# Nanobody design against a DUF4440 domain protein

This site on a bacterial DUF4440 domain-containing protein mixes leucines and aromatic rings with charged side chains, spread over helices, strands and loops. A binder has to cover the nonpolar surface while finding new partners for the polar groups it strips of water.

Target sequence: MTKMPWRHSIPNTRRRSKTTISPSWIVSWPILADDFALVTGLGKTYTKTDLLNEARSKRTVYEHQEDSAQKVRVWGDTAVVTALLWAKGTEEGKPFDYKLWFSDTYVRTPAGWRYVFGQASTRLPKAP

Starting nanobody: QVQLVESGGGLVRPGGSLRLSCAASGSINIFLFMGWYRQAPGKQRELVARIFLDGSPEYADSVKGRFTISRDNAKNAVYLQMNSLKPEDTAVYYCNARNIGSSPYEYWGQGTQVTVSS

Co-folded model of the target and the binder:
């Protein structure tokens, strides 16, 4: 498995950031905002509950997952992570192999950083 | 980059107990679920138990009532208490986690051996 997580990507993974080291800007508690939303490239919005339900009901097997070109930008108490995802595998037996750009937004609160929002692009076209 | 590190495996007699631990290290992640799979020689890897971000667990039928999964979000760790162990629980146990978000990356540990025999 050769995948690099997006943020952990932050980690950083050394994936090419010429900026800096991988800081742990989210504290040890993984805090997902109660009103978290993920918007897909086709405009569908998933809540925390939707993602949990999908994970229980769908079988996904990954052959490859990789984040590249990761960048982190911070303005005061807001941070945005962008990266290029490559994901390959099967879902419910149907193959997928795609790339897309995504951004994830975090907001710092007194209790630490909260993951508040994610947006994915549509899947990139395959090379001709 | 996240690494999952398992510990707690070993040799135990039938009816005994073991507690497996798995901790994530490296970058910070919010895991949609963390859990355990196992693979016995000559068999396919199978889900043993997993616990979701909301605290709800899932168990394979073969371990219900004997195994208990829990997670410690402060340590980014998951635990599997295995009681009333049987020879058929002998396997390599793998920690597994999936992050939530735009890039739902899955992570796997390297495995810890559990052997139940007289």
């Amino acid at each position: 498995m050769t995948k690099m997580p997006w943020r952990h990507s932050i980690p950083n993974t050394r994936r090419r950031s010429k900026t800096t080291i991988s800081p742990s800007w989210i504290v040890s508690w993984p805090i997902l905002a109660d009103d978290f939303a993920l918007v897909t490239g086709l405009g569908k919005t998933y809540t925390k509950t939707d993602l949990l339900n999908e994970a229980r009901s769908k079988r996904t097997v990954y052959e490859h997952q990789e984040d590249s070109a990761q960048k982190v930008r911070v303005w005061g108490d807001t941070a945005v992570v962008t990266a290029l995802l490559w994901a390959k595998g099967t879902e419910e037996g149907k193959p997928f192999d795609y790339k897309l750009w995504f951004s994830d937004t975090y907001v710092r609160t007194p209790a630490g950083w909260r993951y508040v929002f994610g947006q994915a692009s549509t899947r990139l076209p395959k090379a001709p | 980059q996240v690494q999952l590190v398992e510990s707690g495996g070993g040799l135990v007699r039938p009816g005994g107990s073991l507690r497996l631990s798995c901790a994530a290290s490296g970058s910070i992640n919010i895991f949609l679920f963390m859990g355990w799979y196992r693979q016995a020689p000559g068999k396919q890897r199978e889900l043993v138990a997993r616990i979701f971000l909301d605290g709800s667990p899932e168990y394979a039928d073969s371990v219900k009532g004997r195994f208990t999964i829990s997670r410690d979000n402060a340590k980014n760790a998951v635990y599997l208490q295995m009681n009333s162990l049987k020879p058929e629980d002998t396997a390599v146990y793998y920690c597994n986690a999936r992050n939530i978000g735009s890039s739902p990356y899955e992570y796997w540990g390297q495995g810890t051996q559990v052997t139940v025999s007289s």

All structures and binding outcomes here are computational estimates, and none has been measured. Residues are numbered sequentially along each chain, without an antibody numbering scheme. Each design makes one replacement in the parent, the best design so far, which is kept unless the new design outranks it.

## CDR1 and the middle of CDR3

Asparagine in place of the binder's Leu32 is flagged for a predicted loss of affinity. In the parent, this CDR1 leucine rests against the target's helical Leu52 and Ala55. The design yields no reliable pose, but a polar amide is probably a poor match for that nonpolar surface.

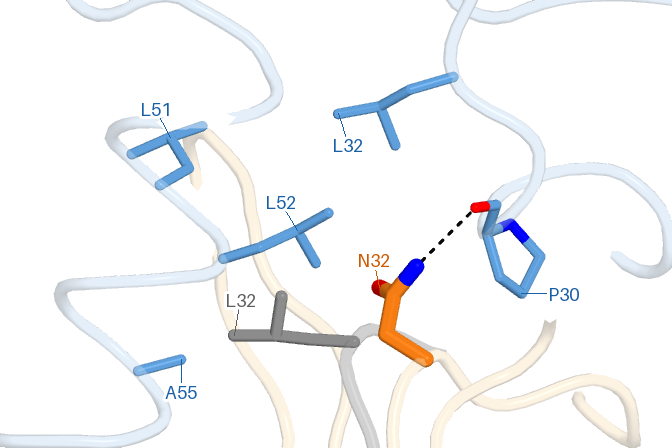
Asparagine (orange) in place of binder Leu32 (gray), with target residues including Leu51, Leu52 and Ala55 in blue. Only one of the repeated predictions is pictured each time, with dashes for its possible hydrogen bonds; only those that persist from model to model count as bonds in the text.

When phenylalanine is introduced in place of the binder's Ile30, the complex is predicted to be much weaker. The isoleucine sits against target Pro30, Leu32 and Tyr115, and the model cannot place the new design with confidence. Both residues are hydrophobic, so the likely trouble is the size and shape of the ring.

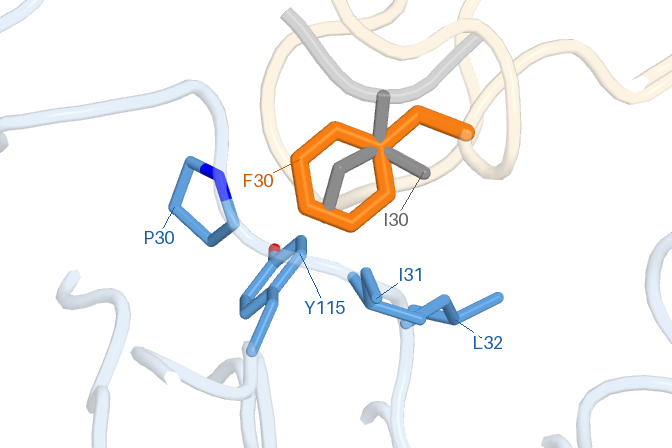
Phenylalanine in place of binder Ile30, with target Pro30, Ile31, Leu32 and Tyr115.

Next comes proline in place of the binder's Ser103, and predicted binding is greatly diminished. This CDR3 serine hydrogen-bonds to target Asp67 and lies against target Phe102. No dependable pose emerges. Proline removes the hydroxyl and constrains the backbone, and either could be responsible.

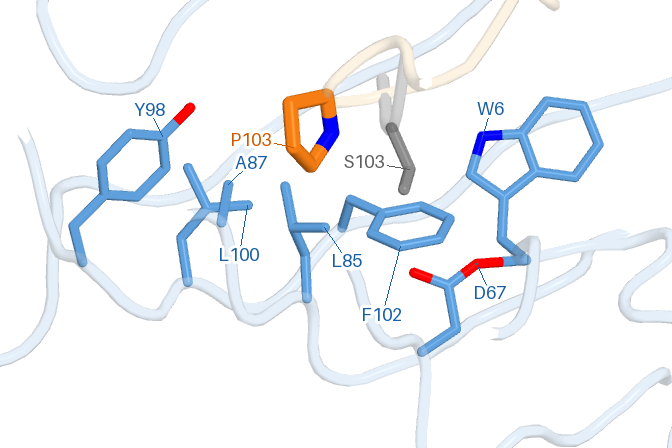
Proline in place of binder Ser103, laid onto the parent's pose, with target Asp67, Leu85 and Phe102.

Against the parent, the design with valine in place of the binder's Ile28 ranks higher for predicted binding. Isoleucine only grazes target Ile26, whereas valine, in a shifted pose, meets Ile26, Trp29 and Pro30. The shorter side chain may let CDR1 settle closer to this hydrophobic stretch. This design becomes the parent.

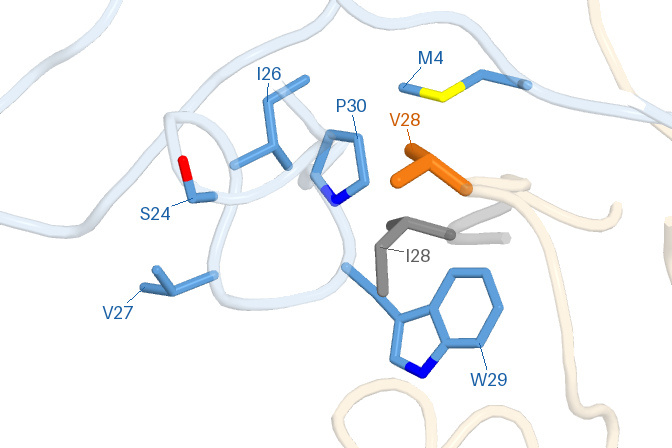
Valine in place of binder Ile28, with target Ile26, Trp29 and Pro30.

Threonine in place of the binder's Ser102 is flagged for a predicted gain in affinity. Like serine, it touches target Phe102, hydrogen-bonds to Asp104 and makes a backbone hydrogen bond to Tyr115. It also packs against the target's Leu38, Asp104 and Gly118, suggesting that the added methyl fills spare room along the strands. The pose shifts and binder Tyr105 loses its hydrogen bond to the backbone of target Gln65, but the replacement is carried forward.

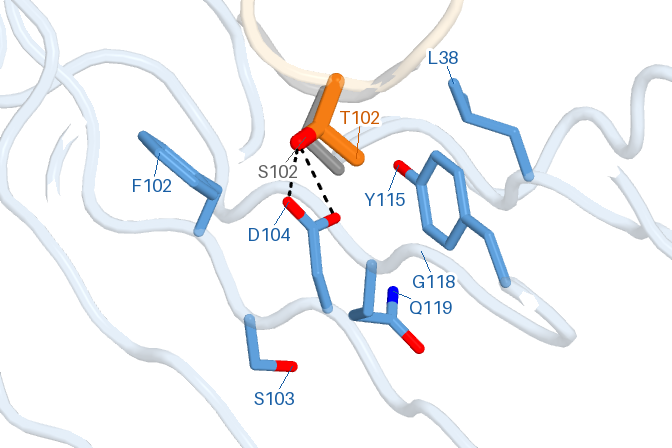
Threonine in place of binder Ser102, with target Leu38, Phe102, Asp104, Tyr115 and Gly118.

## Along CDR3 and across to CDR2

With serine in place of the binder's Tyr107, the modelled complex is weaker. The tyrosine only brushes target Pro5, and serine makes no lasting contact as the pose shifts. So small a change in contacts does not explain the loss.

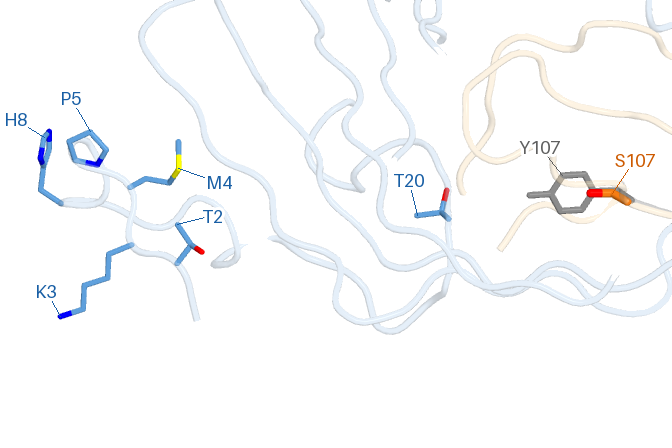
Serine in place of binder Tyr107, with target Met4, Pro5 and His8.

Valine in place of the binder's Ile100 diminishes predicted binding. Isoleucine spans target Leu32 and Leu51, while valine keeps Leu32 and trades Leu51 for Tyr115. The shifted pose brings binder Phe33 onto target Ala55 and binder Leu53 onto target Leu32, without making up the difference. The longer reach to Leu51 appears to matter.

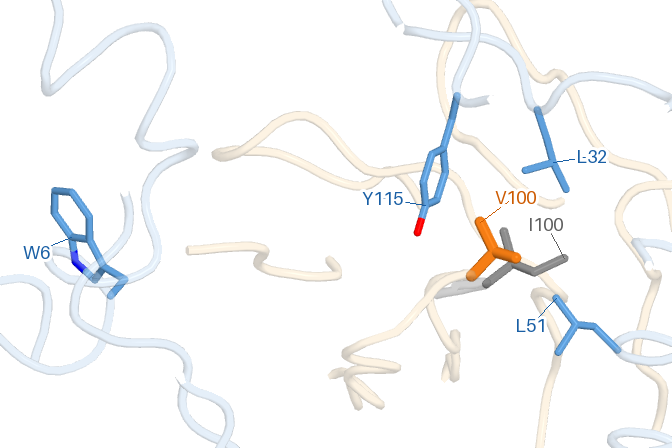
Valine in place of binder Ile100, with target Leu32, Leu51 and Tyr115.

The design with proline in place of the binder's Arg50 ranks far below the parent for predicted binding. This CDR2 arginine hydrogen-bonds to the backbone of target Ala55. Proline cannot donate such a bond, and it ends up against target Trp29 in a different pose altogether. The lost bond and a distorted binder backbone are both plausible causes.

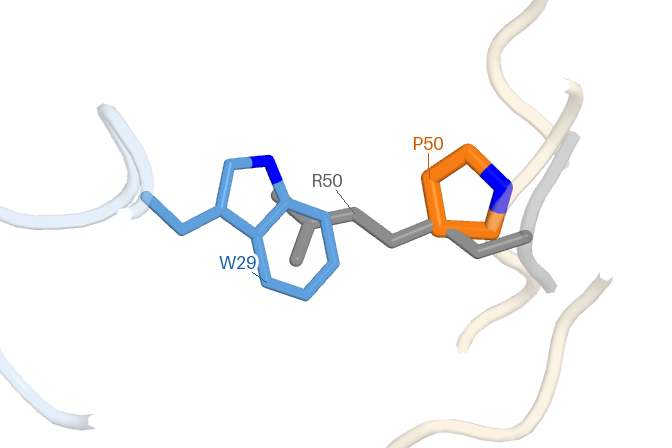
Proline in place of binder Arg50 beside target Trp29, with the parent laid onto the new pose.

Alanine in place of the binder's Thr102 is flagged for a large predicted loss of affinity. Alanine touches target Phe102 and Ala120, but gives up the packing on Leu38, Asp104 and Gly118 and the hydrogen bonds to Asp104 and Tyr115. Contacts gained elsewhere in the shifted pose do not compensate. Since both serine and threonine bond to Asp104, the hydroxyl looks central here.

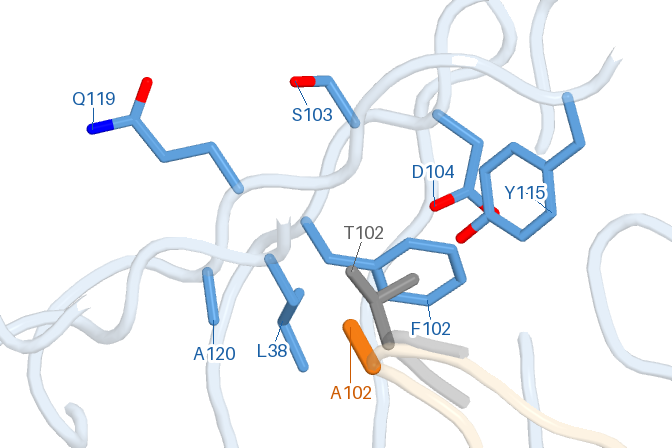
Alanine in place of binder Thr102, with target Leu38, Phe102, Asp104, Tyr115 and Ala120.

## Around the rim

When asparagine goes in place of the binder's Val28, the predicted complex is much weaker. Valine lies against target Trp29 and Pro30 in this parent, and the new design has no trustworthy pose. Taken with the isoleucine result, this suggests that the position needs to be nonpolar as well as compact.

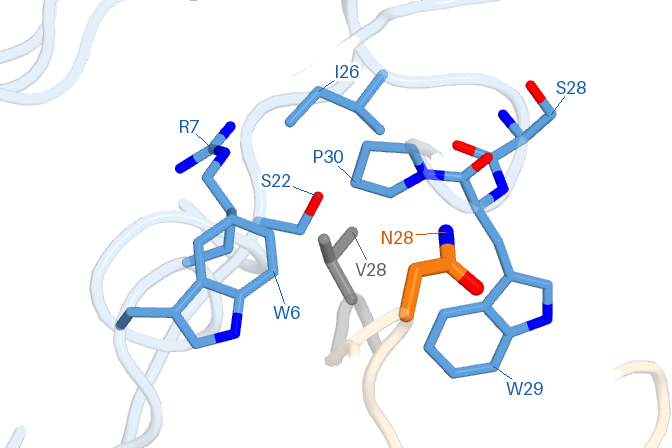
Asparagine in place of binder Val28, laid onto the parent's pose, with target Ile26, Trp29 and Pro30.

Arginine in place of the binder's Tyr105 reduces predicted binding. It keeps the tyrosine's packing against target Gln65 and adds a salt bridge to Asp67, while the shifted pose brings binder Ser103 against target Leu85. The added contacts do not account for the decline, though a salt bridge may fail to repay the cost of taking its charges out of water.

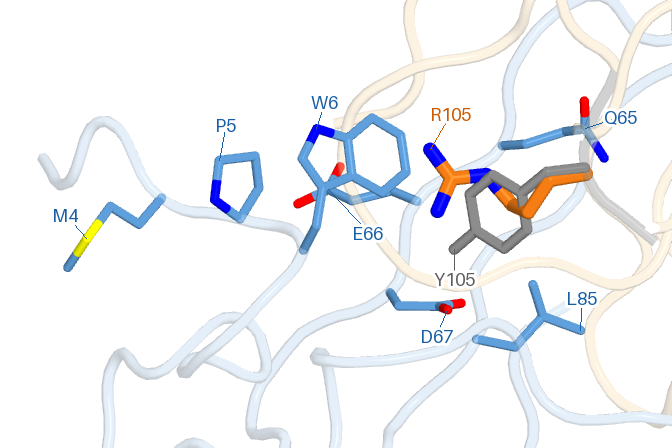
Arginine in place of binder Tyr105, with target Gln65, Asp67 and Leu85.

Compared with the parent, the design with glutamine in place of the binder's Ser56 ranks higher for predicted binding. Serine hydrogen-bonds to target Arg56, whereas glutamine packs against it in a shifted pose. The longer side chain may cover more of the arginine, though the contacts alone do not settle the reason. This design becomes the parent.

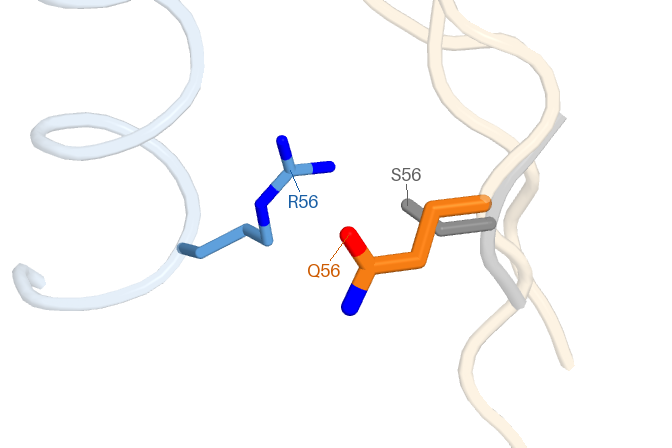
Glutamine in place of binder Ser56, with target Arg56.

Tryptophan in place of the binder's Tyr105 is flagged for a predicted drop in affinity. In this parent, tyrosine lies against target Arg16 and Gln65. Tryptophan leaves both for Glu66 and Asp67, hydrogen-bonding to the latter. As with arginine, a new bond to Asp67 brings no net benefit, and tyrosine may simply fit better.

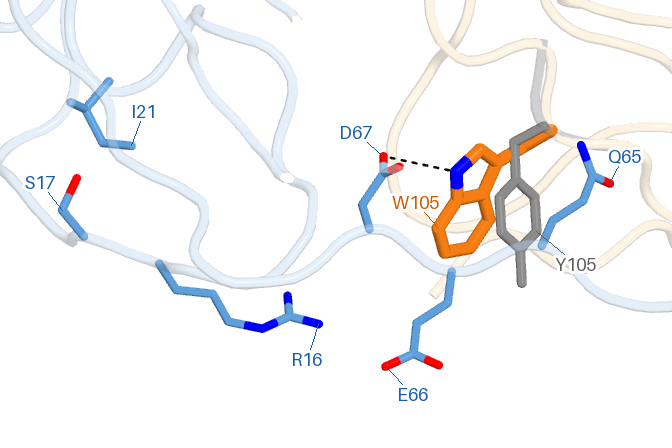
Tryptophan in place of binder Tyr105, with target Arg16, Gln65, Glu66 and Asp67.

## The target's strands and helical face

With lysine in place of the binder's Arg98, the computed complex is much weaker. This CDR3 arginine hydrogen-bonds to the backbone of target Thr60, while lysine only skims Thr60 and Tyr62. Binder Leu53 gains contact with target Leu32, but the binder's Arg50 and Thr102 lose their bonds to Ala55 and Tyr115, and its Gln56 leaves target Arg56. The charge is unchanged, so arginine's reach and bonding geometry probably help seat the whole binder.

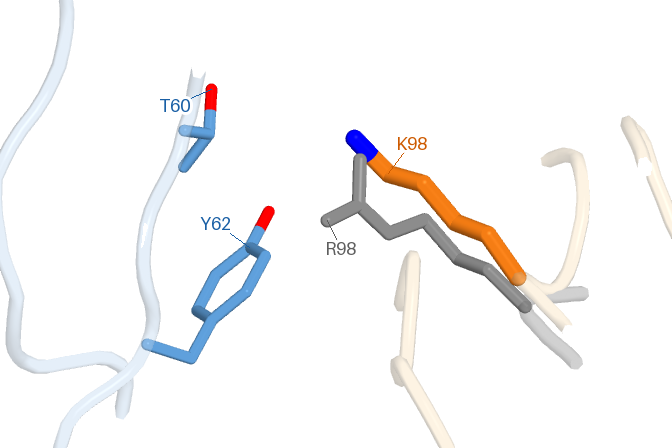
Lysine in place of binder Arg98, with target Thr60 and Tyr62.

Glutamate in place of the binder's Thr102 sharply diminishes predicted binding. No reliable pose is found. Threonine fits among target Leu38, Phe102, Asp104 and Gly118, where a longer, negative side chain would probably be crowded and repelled by the aspartate.

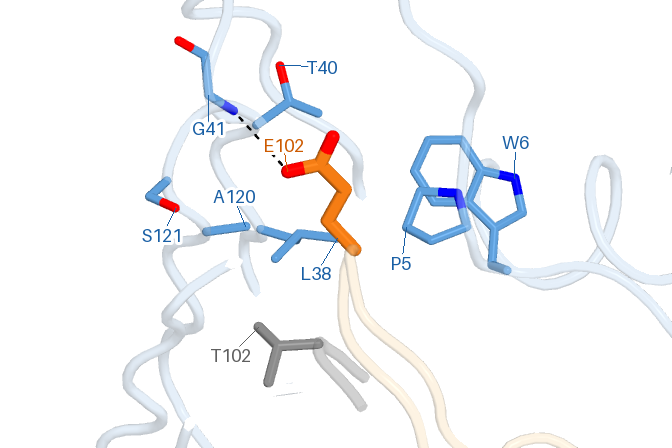
Glutamate in place of binder Thr102, with target Leu38, Thr40, Gly41 and Ala120.

The design with glycine in place of the binder's Ser103 ranks far below the parent for predicted binding. Glycine loses the bond to target Asp67 and the packing on Phe102, keeping only a faint contact with Leu85. The pose shifts, gaining some hydrophobic contacts but separating the binder's Arg50 and Gln56 from target Ala55 and Arg56. Rigid proline and flexible glycine both fare badly, which points to the serine side chain that both lack.

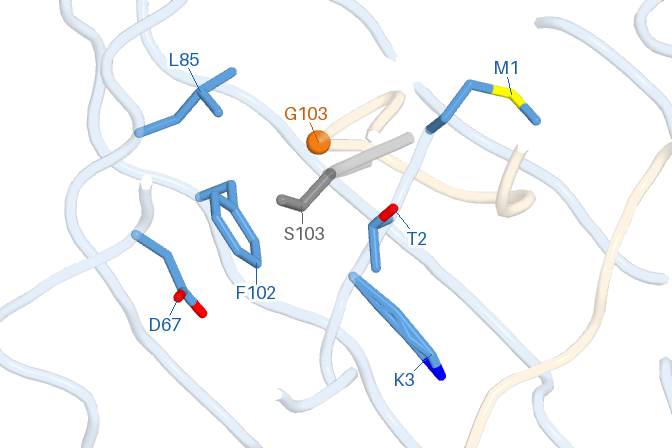
Glycine in place of binder Ser103, with target Asp67, Leu85 and Phe102.

Tryptophan in place of the binder's Phe52 is flagged for a large predicted loss of affinity. Phenylalanine covers the target's helical Leu52, Ala55 and Arg56, and tryptophan loses Leu52. In the shifted pose, binder Val28 regains target Ile26, but the binder's Arg50 and Thr102 lose their bonds to Ala55 and Tyr115. The larger ring seems to push the binder out of register.

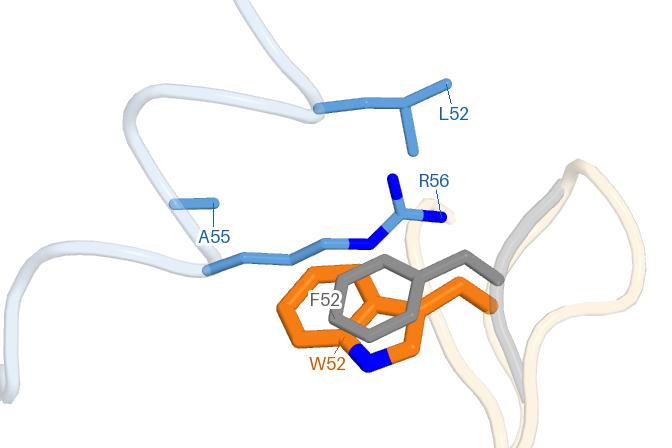
Tryptophan in place of binder Phe52, with target Leu52, Ala55 and Arg56.

## The assembled interface

The best design carries valine in place of Ile28, glutamine in place of Ser56 and threonine in place of Ser102. It ranks far above the starting nanobody for predicted binding, and its interface is modelled with confidence.

Final nanobody: QVQLVESGGGLVRPGGSLRLSCAASGSVNIFLFMGWYRQAPGKQRELVARIFLDGQPEYADSVKGRFTISRDNAKNAVYLQMNSLKPEDTAVYYCNARNIGTSPYEYWGQGTQVTVSS

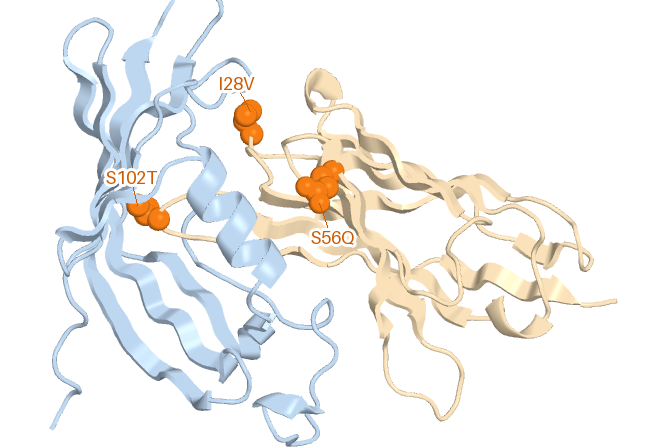
The final complex, with the target pale blue, the binder pale orange and the side chains that differ from the start as orange spheres.

## What this target wants

The predictions favor closely sized aliphatic residues on the target's hydrophobic surfaces: binder Val28 against Trp29 and Pro30, Ile30 against Pro30, Leu32 and Tyr115, and Ile100 between Leu32 and Leu51. Along the target helix, they favor leucine at binder position 32, phenylalanine at 52 and glutamine at 56.

At the target's strands, they favor small hydroxyl-bearing residues, with binder Thr102 bonded to Asp104 and binder Ser103 to Asp67. The binder's Arg50 and Arg98 are best kept for their bonds to the target backbone at Ala55 and Thr60, and tyrosine is preferred at binder positions 105 and 107.

In the binder, the predictions argue against asparagine at 28 or 32, larger rings at 30 or 52, shortening Ile100, proline at 50, lysine at 98, and losing the hydroxyl at 102 or 103. An added polar bond, as at 105, is not enough on its own: the modelled gains come from modest changes in size that keep each position's chemical character.